# Minibinder mutants against a Nocardioides glycoside hydrolase

The target was a glycoside hydrolase from Nocardioides.

Target sequence: MAQRKRFGNRAVSVARSRAGSAYRYGGTGPRAFDCSGLTQWVYKKLGKRLPRTSDAQAGAVRRVKHPRRGDLVFFHNGGNVYHVGIYAGRHQLWHASRPGTPVQKARIWSNSVFYGRVR

Starting binder sequence: SEEERRRARKEIRKIFKDFVGFLYKNGDITKKQAKKMLKIHEKFMKENPKVDKFPEGLGYKIFEKVAQ

Modelled complex:
């Protein structure tokens, strides 16, 4: 086990610190988020800048076949990315999903996903 | 600048498209409702060509209007 937390493990911890935050269209934190606003905010706290939109984030990260904690999970429909969250291990993610649902950990519910690692 | 506004406006549209896309794939709205939401949002953006910040509350208002 590395003596320093892996960067991805820190990303999951920062995402968890936002559990219970409200969803907000256009939200970039610290108290309310949309999907790509949450991922952007988490990585900003770790000194990494992600672009604002889910599809731009998909283009800014390294595609990986086997995700690790802290990697981004991108959901797509016919190749178009529509949602993003932070992989939490065990086929789960942290995400800001929709009005009335807080930032929370959830199972990855779709097979139409791919993963990317923030550099 | 005009370029910065154009970029910001593209981002606003994509964030709304993501919002609608999740609602559709989660089963909160039908395909017809999703198309209507996108149409309403685009009309707003065209009627407000200088908007370059996320319109606070607009996403929620459009969702409420069509998801009844």

All structures and effects on binding here were computed rather than measured, and are best read as plausible estimates.

## 1. F19L, K25Q, H41N

Predicted affinity decreased sharply when F19L, K25Q and H41N were made in the starting design, which remained the incumbent. Binder F19 had rested against target Y23 and P99, K25 had lain along target N77 and Y82, and H41 had hydrogen-bonded to target Y25. The mutant could not be placed reliably on the target, and no single mutation could be blamed.

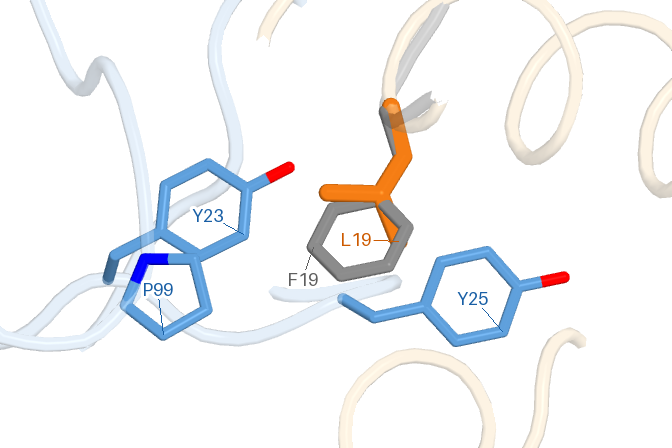
F19L overlaid on the starting pose, with the old side chain in gray, the new one in orange, and target Y23, Y25 and P99 in blue. Throughout, dashed lines are the polar contacts of just the one model drawn; the description keeps to bonds found in a majority of the models.

## 2. F63L

F63L scored above the incumbent and was carried forward. Neither phenylalanine nor leucine at this position in binder helix 3 touched the target consistently, so the contacts did not explain the gain.

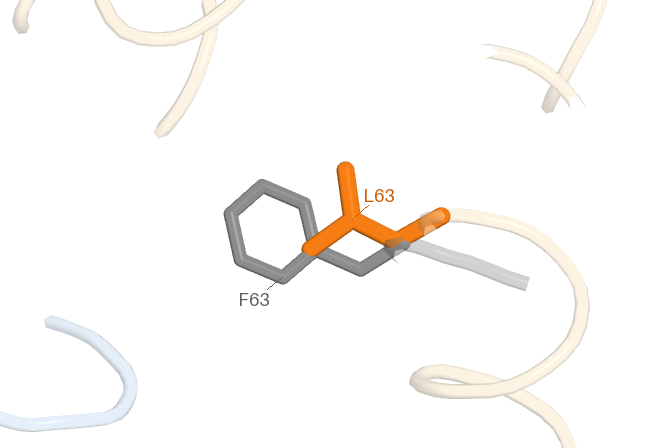
F63L, with no target residue near enough to be drawn.

## 3. K14S, I15Q, F22M

Together, K14S, I15Q and F22M were expected to hurt binding badly. In binder helix 1, K14 had hydrogen-bonded to target S54 and the V81 backbone, and I15 had packed against target Y25, R52 and T53. The binder's F22 ring had sat among target Y82, H83, H95, S97, R98 and W109. No dependable pose emerged, perhaps because two hydrophobic anchors were altered at once.

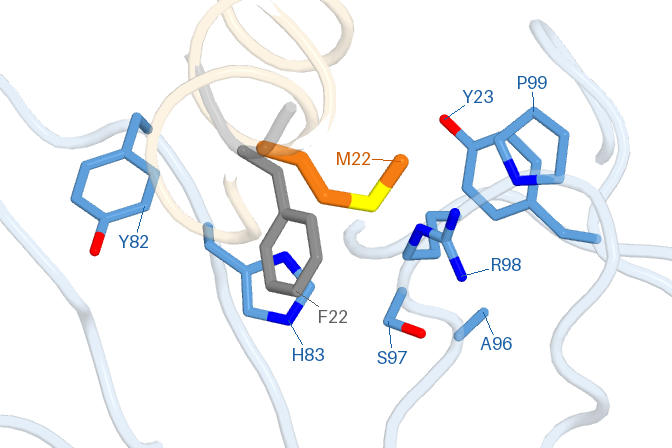
F22M overlaid on the incumbent's pose, near target Y82, H83, S97 and R98.

## 4. K14N, F22L, F54I

The mutant carrying K14N, F22L and F54I scored far below the incumbent. Binder N14 still touched target T53 but made neither of the lysine's hydrogen bonds. L22 kept target Y82, H83 and S97 while losing H95, R98 and W109, and loop residue I54 kept target Y25 but lost G26. Packing against target R98 also passed from binder D28 to N26. All three shorter side chains covered less of the target, though their separate costs were unknown.

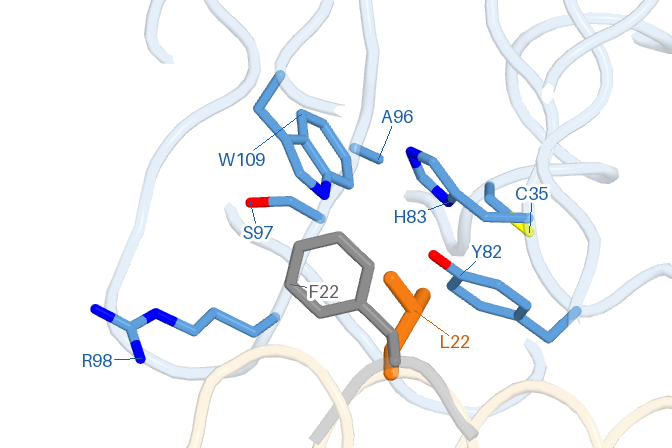
F22L among target Y82, H83, S97, R98 and W109.

## 5. Y60E

With Y60E, predicted affinity increased, and the mutation joined F63L in the incumbent. In binder helix 3, glutamate preserved the tyrosine's hydrogen bond to the backbone of target Y25, but in this model gave up its packing against target Y25 and P99. Binder I12 gained a backbone hydrogen bond to target Y25. Better polar contacts around that residue may have outweighed the loss of the ring.

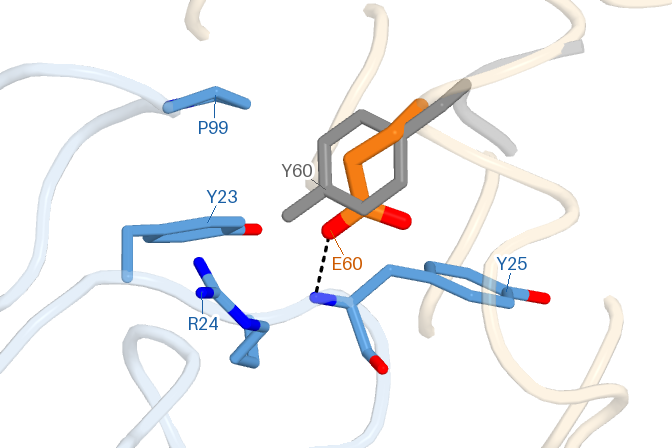
Y60E beside target Y23, R24, Y25 and P99.

## 6. N26T

N26T scored about level with the incumbent and was not kept. The asparagine in binder helix 1 had only grazed target R98, whereas threonine, with its methyl group, leaned on target W109. The new contact brought no evident benefit.

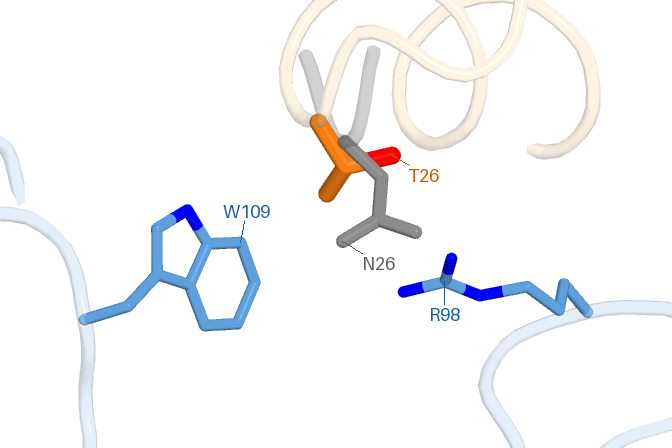
N26T with target R98 and W109.

## 7. F19L, K25Y, F54P

The combination of F19L, K25Y and F54P was expected to help binding, and all three entered the incumbent. Binder L19 held on to target Y23 and P99 and traded target Y25 for R98. The binder's new Y25 lay against target N77 and Y82, as the lysine had, and added a hydrogen bond to N77. In the loop, P54 retained contact with target Y25 and G26.

Elsewhere, binder D18, L23 and H41 gained packing against target C35, R98 and Y25, respectively. Binder I12 lost its hydrogen bond to target Y25, and I15 lost target T53. The added bond to N77 or a loop stiffened by proline may have contributed, but neither was isolated. Since F19L also appeared in mutant 1, it was unlikely to have caused that drop alone.

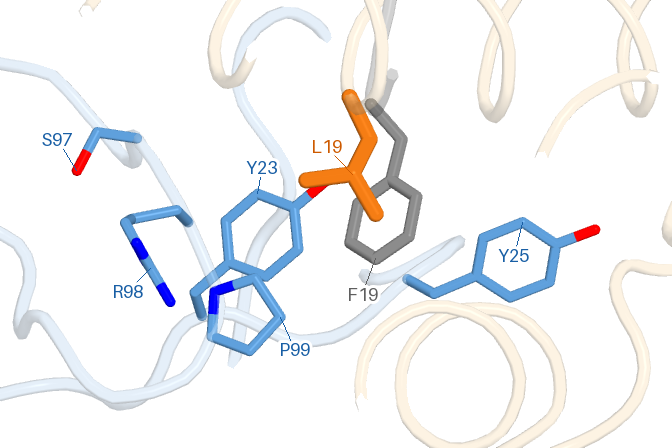
F19L near target Y23, Y25, S97, R98 and P99.

## 8. F16S, F22E, E60M

F16S, F22E and E60M brought a large decrease in predicted affinity. Binder F16 had packed against target Y25, E60 had hydrogen-bonded to that residue's backbone, and F22 had nestled against target H83, S97, R98 and W109. The mutant's placement was too uncertain to give new contacts. Removing two aromatic rings and putting a charge into the site of binder F22 were plausible causes.

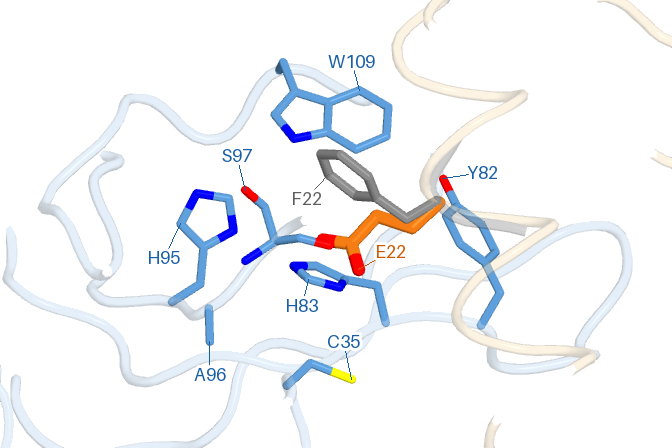
F22E overlaid on the incumbent's pose, near target Y82, H83, H95, S97 and W109.

## 9. D28L

Predicted affinity hardly moved with D28L, so the incumbent stayed. This binder loop position exchanged a salt bridge with target R98 for packing against the same arginine, while binder N26 picked up a hydrogen bond and packing with target W109. These gains may have offset the lost charge pair.

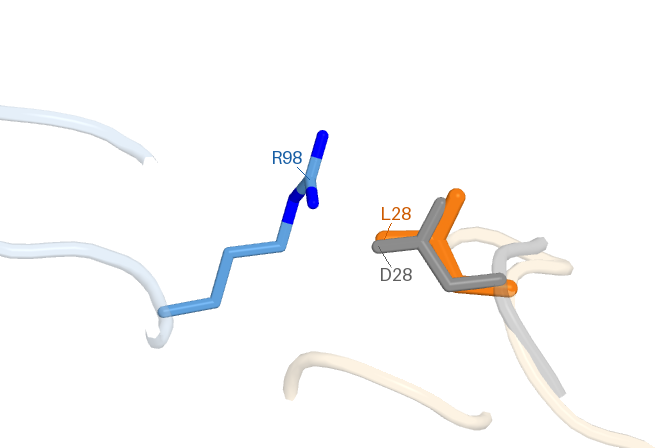
D28L next to target R98.

## 10. K14D, I15D, P55F

Combining K14D, I15D and P55F gave a mutant that scored far below the incumbent. Binder D14 retained only target T53. D15 gave up isoleucine's packing against target Y25 and R52 for a salt bridge with R52, but also sat near the like charge of target D34. Loop residue F55 merely brushed target Y25, and binder H41 and E60 stopped packing against it. Charge repulsion and a looser fit around that tyrosine probably outweighed the salt bridge.

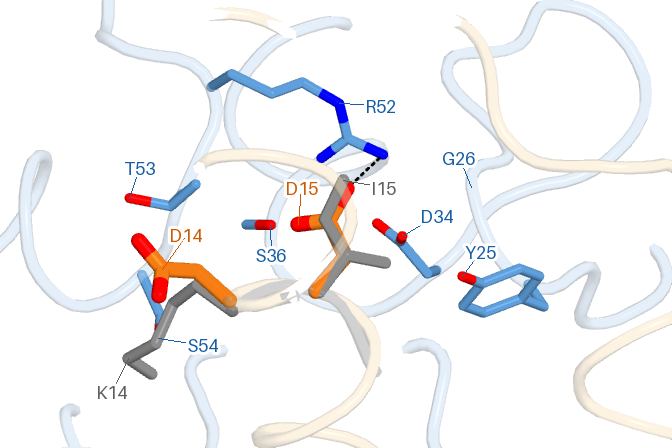
I15D and K14D with target Y25, D34, R52, T53 and S54.

## 11. P55R

P55R was expected neither to help nor to hurt, and was left out. Proline in the binder loop had rested on target Y25, which arginine scarcely reached, and binder L19 lost touch with target R98. Neither contact appeared essential.

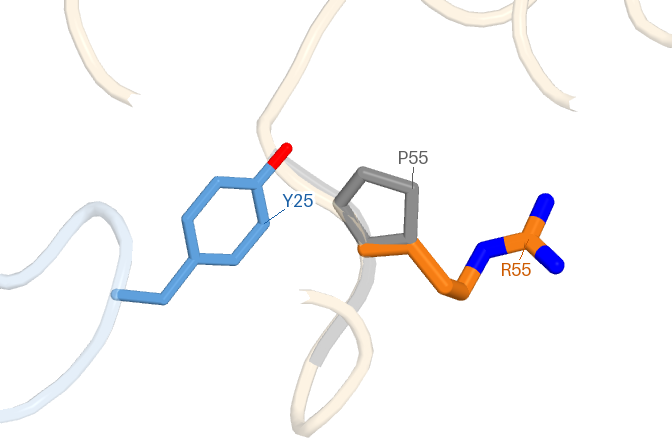
P55R beside target Y25.

## 12. G21L, N26T, K36E

The G21L, N26T and K36E mutant roughly tied with the incumbent and did not replace it. In binder helix 1, L21 and T26 turned glancing contacts with target Y82 and W109, respectively, into packing, while D18 lost target C35. Position 36 in binder helix 2 had no lasting target contact with either charge. As in mutant 6, extra packing gave no net advantage.

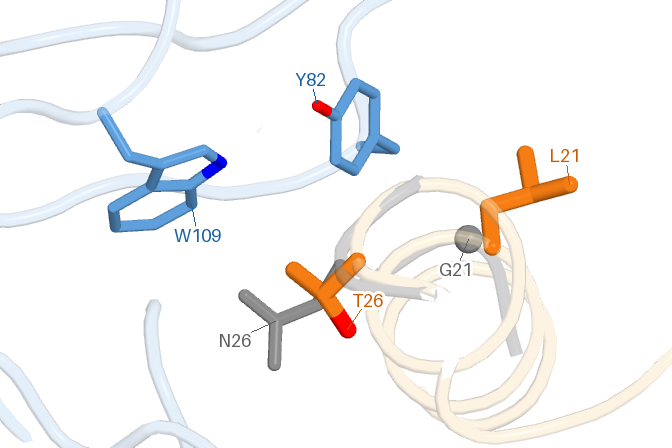
G21L and N26T with target Y82 and W109.

## 13. F22D, L23D, Y25W

Predicted affinity decreased steeply with binder mutations F22D, L23D and Y25W. F22 and L23 had both packed against target R98, and binder Y25 had hydrogen-bonded to target N77. No trustworthy pose was found. Aspartates might seem suited to a nearby arginine, but probably could not replace the nonpolar surface lying against it. The bulkier tryptophan may have added to the cost.

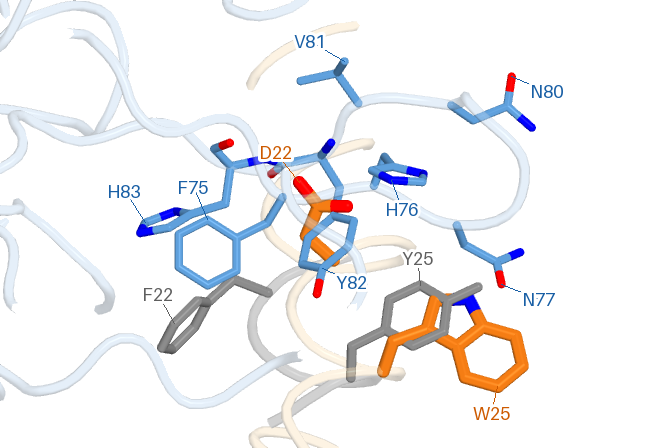
Binder F22D and Y25W overlaid on the incumbent's pose, near target N77, V81, Y82 and H83.

## 14. N26M

N26M left predicted affinity essentially unchanged and was not adopted. Methionine in binder helix 1 settled against target W109, which asparagine had only skimmed. As with threonine, reaching this tryptophan from position 26 seemed to add little.

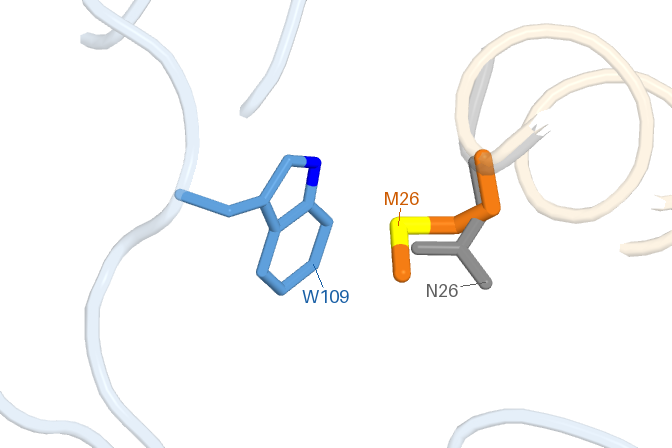
N26M next to target W109.

## 15. K14S

On its own, K14S scored on a par with the incumbent, which was retained. Serine in binder helix 1 still touched target T53, but lost the packing against target D55 and the hydrogen bonds to target S54 and V81. Binder P55 also lost target Y25. The lysine was apparently dispensable despite its contacts, which suggested that the drop in mutant 3 involved I15Q, F22M or both.

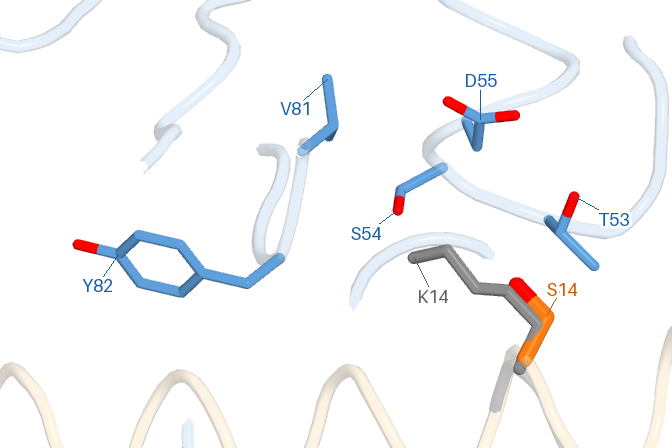
K14S with target T53, S54, D55, V81 and Y82.

## 16. I15K, L19W, G59F

I15K, L19W and G59F together were expected to hurt binding severely. Binder I15 had lain against target Y25 and R52, L19 had fitted against target Y23, R98 and P99, and G59 in helix 3 had just reached target Y25. The mutant's position on the target was unresolved. Two large rings may have crowded the interface, and lysine may have been repelled by target R52.

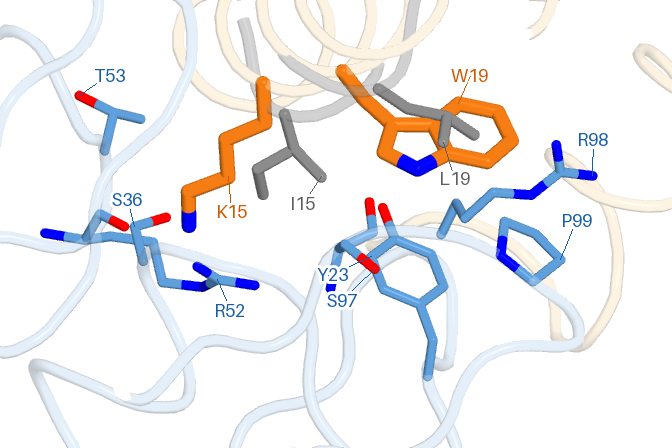
L19W and I15K overlaid on the incumbent's pose, near target Y23, R52, T53, R98 and P99.

## 17. Y25E

Binder mutation Y25E made no appreciable difference to predicted affinity and was not carried forward. Glutamate in helix 1 reproduced the hydrogen bond to target N77 and the packing against N77 and Y82, so a ring seemed unnecessary there. Binder L19 lost target R98 and binder P55 lost target Y25, again without an evident penalty.

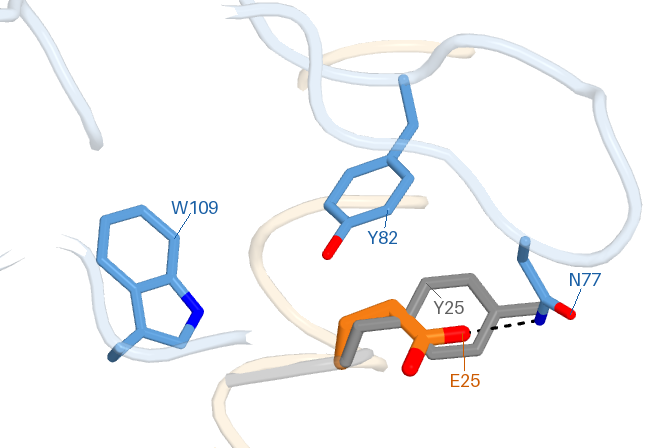
Binder Y25E near target N77, Y82 and W109.

## 18. K14F, I15K, D18M

With K14F, I15K and D18M, the binder scored far below the incumbent. F14 left the lysine's partners for target N80. K15 still touched target Y25 and gained a salt bridge with target D34 and a hydrogen bond to S36, but lay near the positive charge of target R52. M18 kept target Y82 while losing C35 and the hydrogen bond to S54.

Binder E11 also lost target R52 and T53, L19 switched from target Y23 to Y25, and binder F22 and E56 gained target Y82 and R24, respectively. Position 15 mirrored mutant 10: either charge found both a partner and a like-charged neighbor. That conflict, and the loss of both hydrogen bonds to target S54, may have contributed.

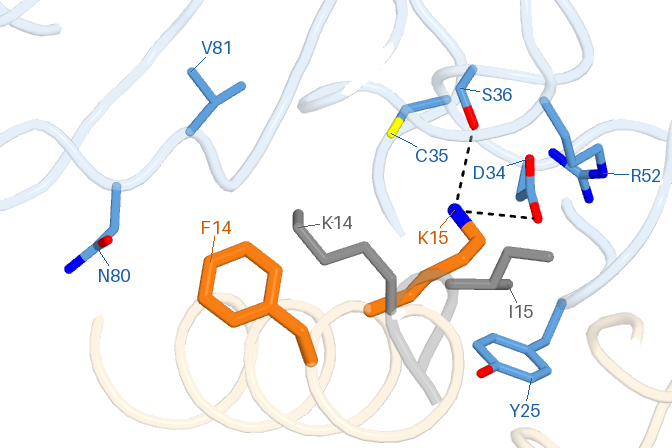
I15K and K14F with target Y25, D34, S36, R52 and N80.

## The best design and what the predictions favored

The best design was mutant 7, which carried F19L, K25Y, F54P, Y60E and F63L. It scored far above the start, and its interface was predicted with confidence.

Final binder sequence: SEEERRRARKEIRKIFKDLVGFLYYNGDITKKQAKKMLKIHEKFMKENPKVDKPPEGLGEKILEKVAQ

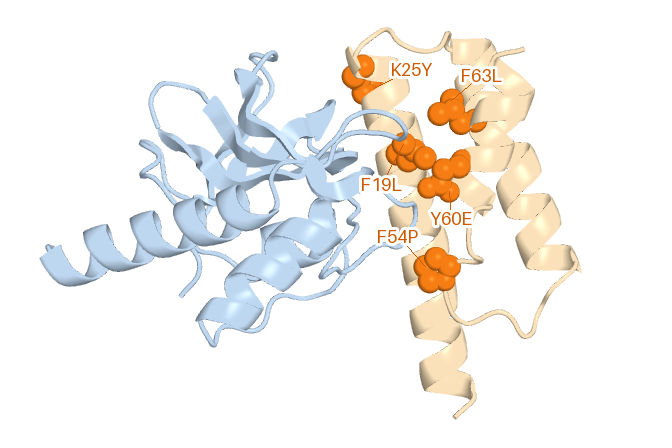
The whole final complex, with the target in pale blue, the binder in pale orange, and side chains that differ from the start as orange spheres.

The predictions favored a hydrophobic face on binder helix 1: isoleucine at 15 against target Y25 and R52, leucine at 19 against target Y23, R98 and P99, phenylalanine at 22 against target H83, S97, R98 and W109, and leucine at 23 against target R98. Every mutant that replaced I15 or F22 scored far lower, although each carried other mutations too. Beside this face, binder D18 hydrogen-bonded to target S54, and either tyrosine or glutamate at binder position 25 bonded to target N77.

The favored design also surrounded target Y25, with nonpolar packing from binder F16 and P54 and hydrogen bonds from H41 and E60. Leucine was preferred to phenylalanine at binder position 63, where it touched target P99 in the final model.

Binder positions 14, 21, 26, 28, 36 and 55 each tolerated a substitution without predicted gain. Judging from the combined mutants, the changes to avoid were charges at binder positions 15, 22 or 23, loss of the ring at 16 or 22, and added bulk such as tryptophan at 19 with phenylalanine at 59.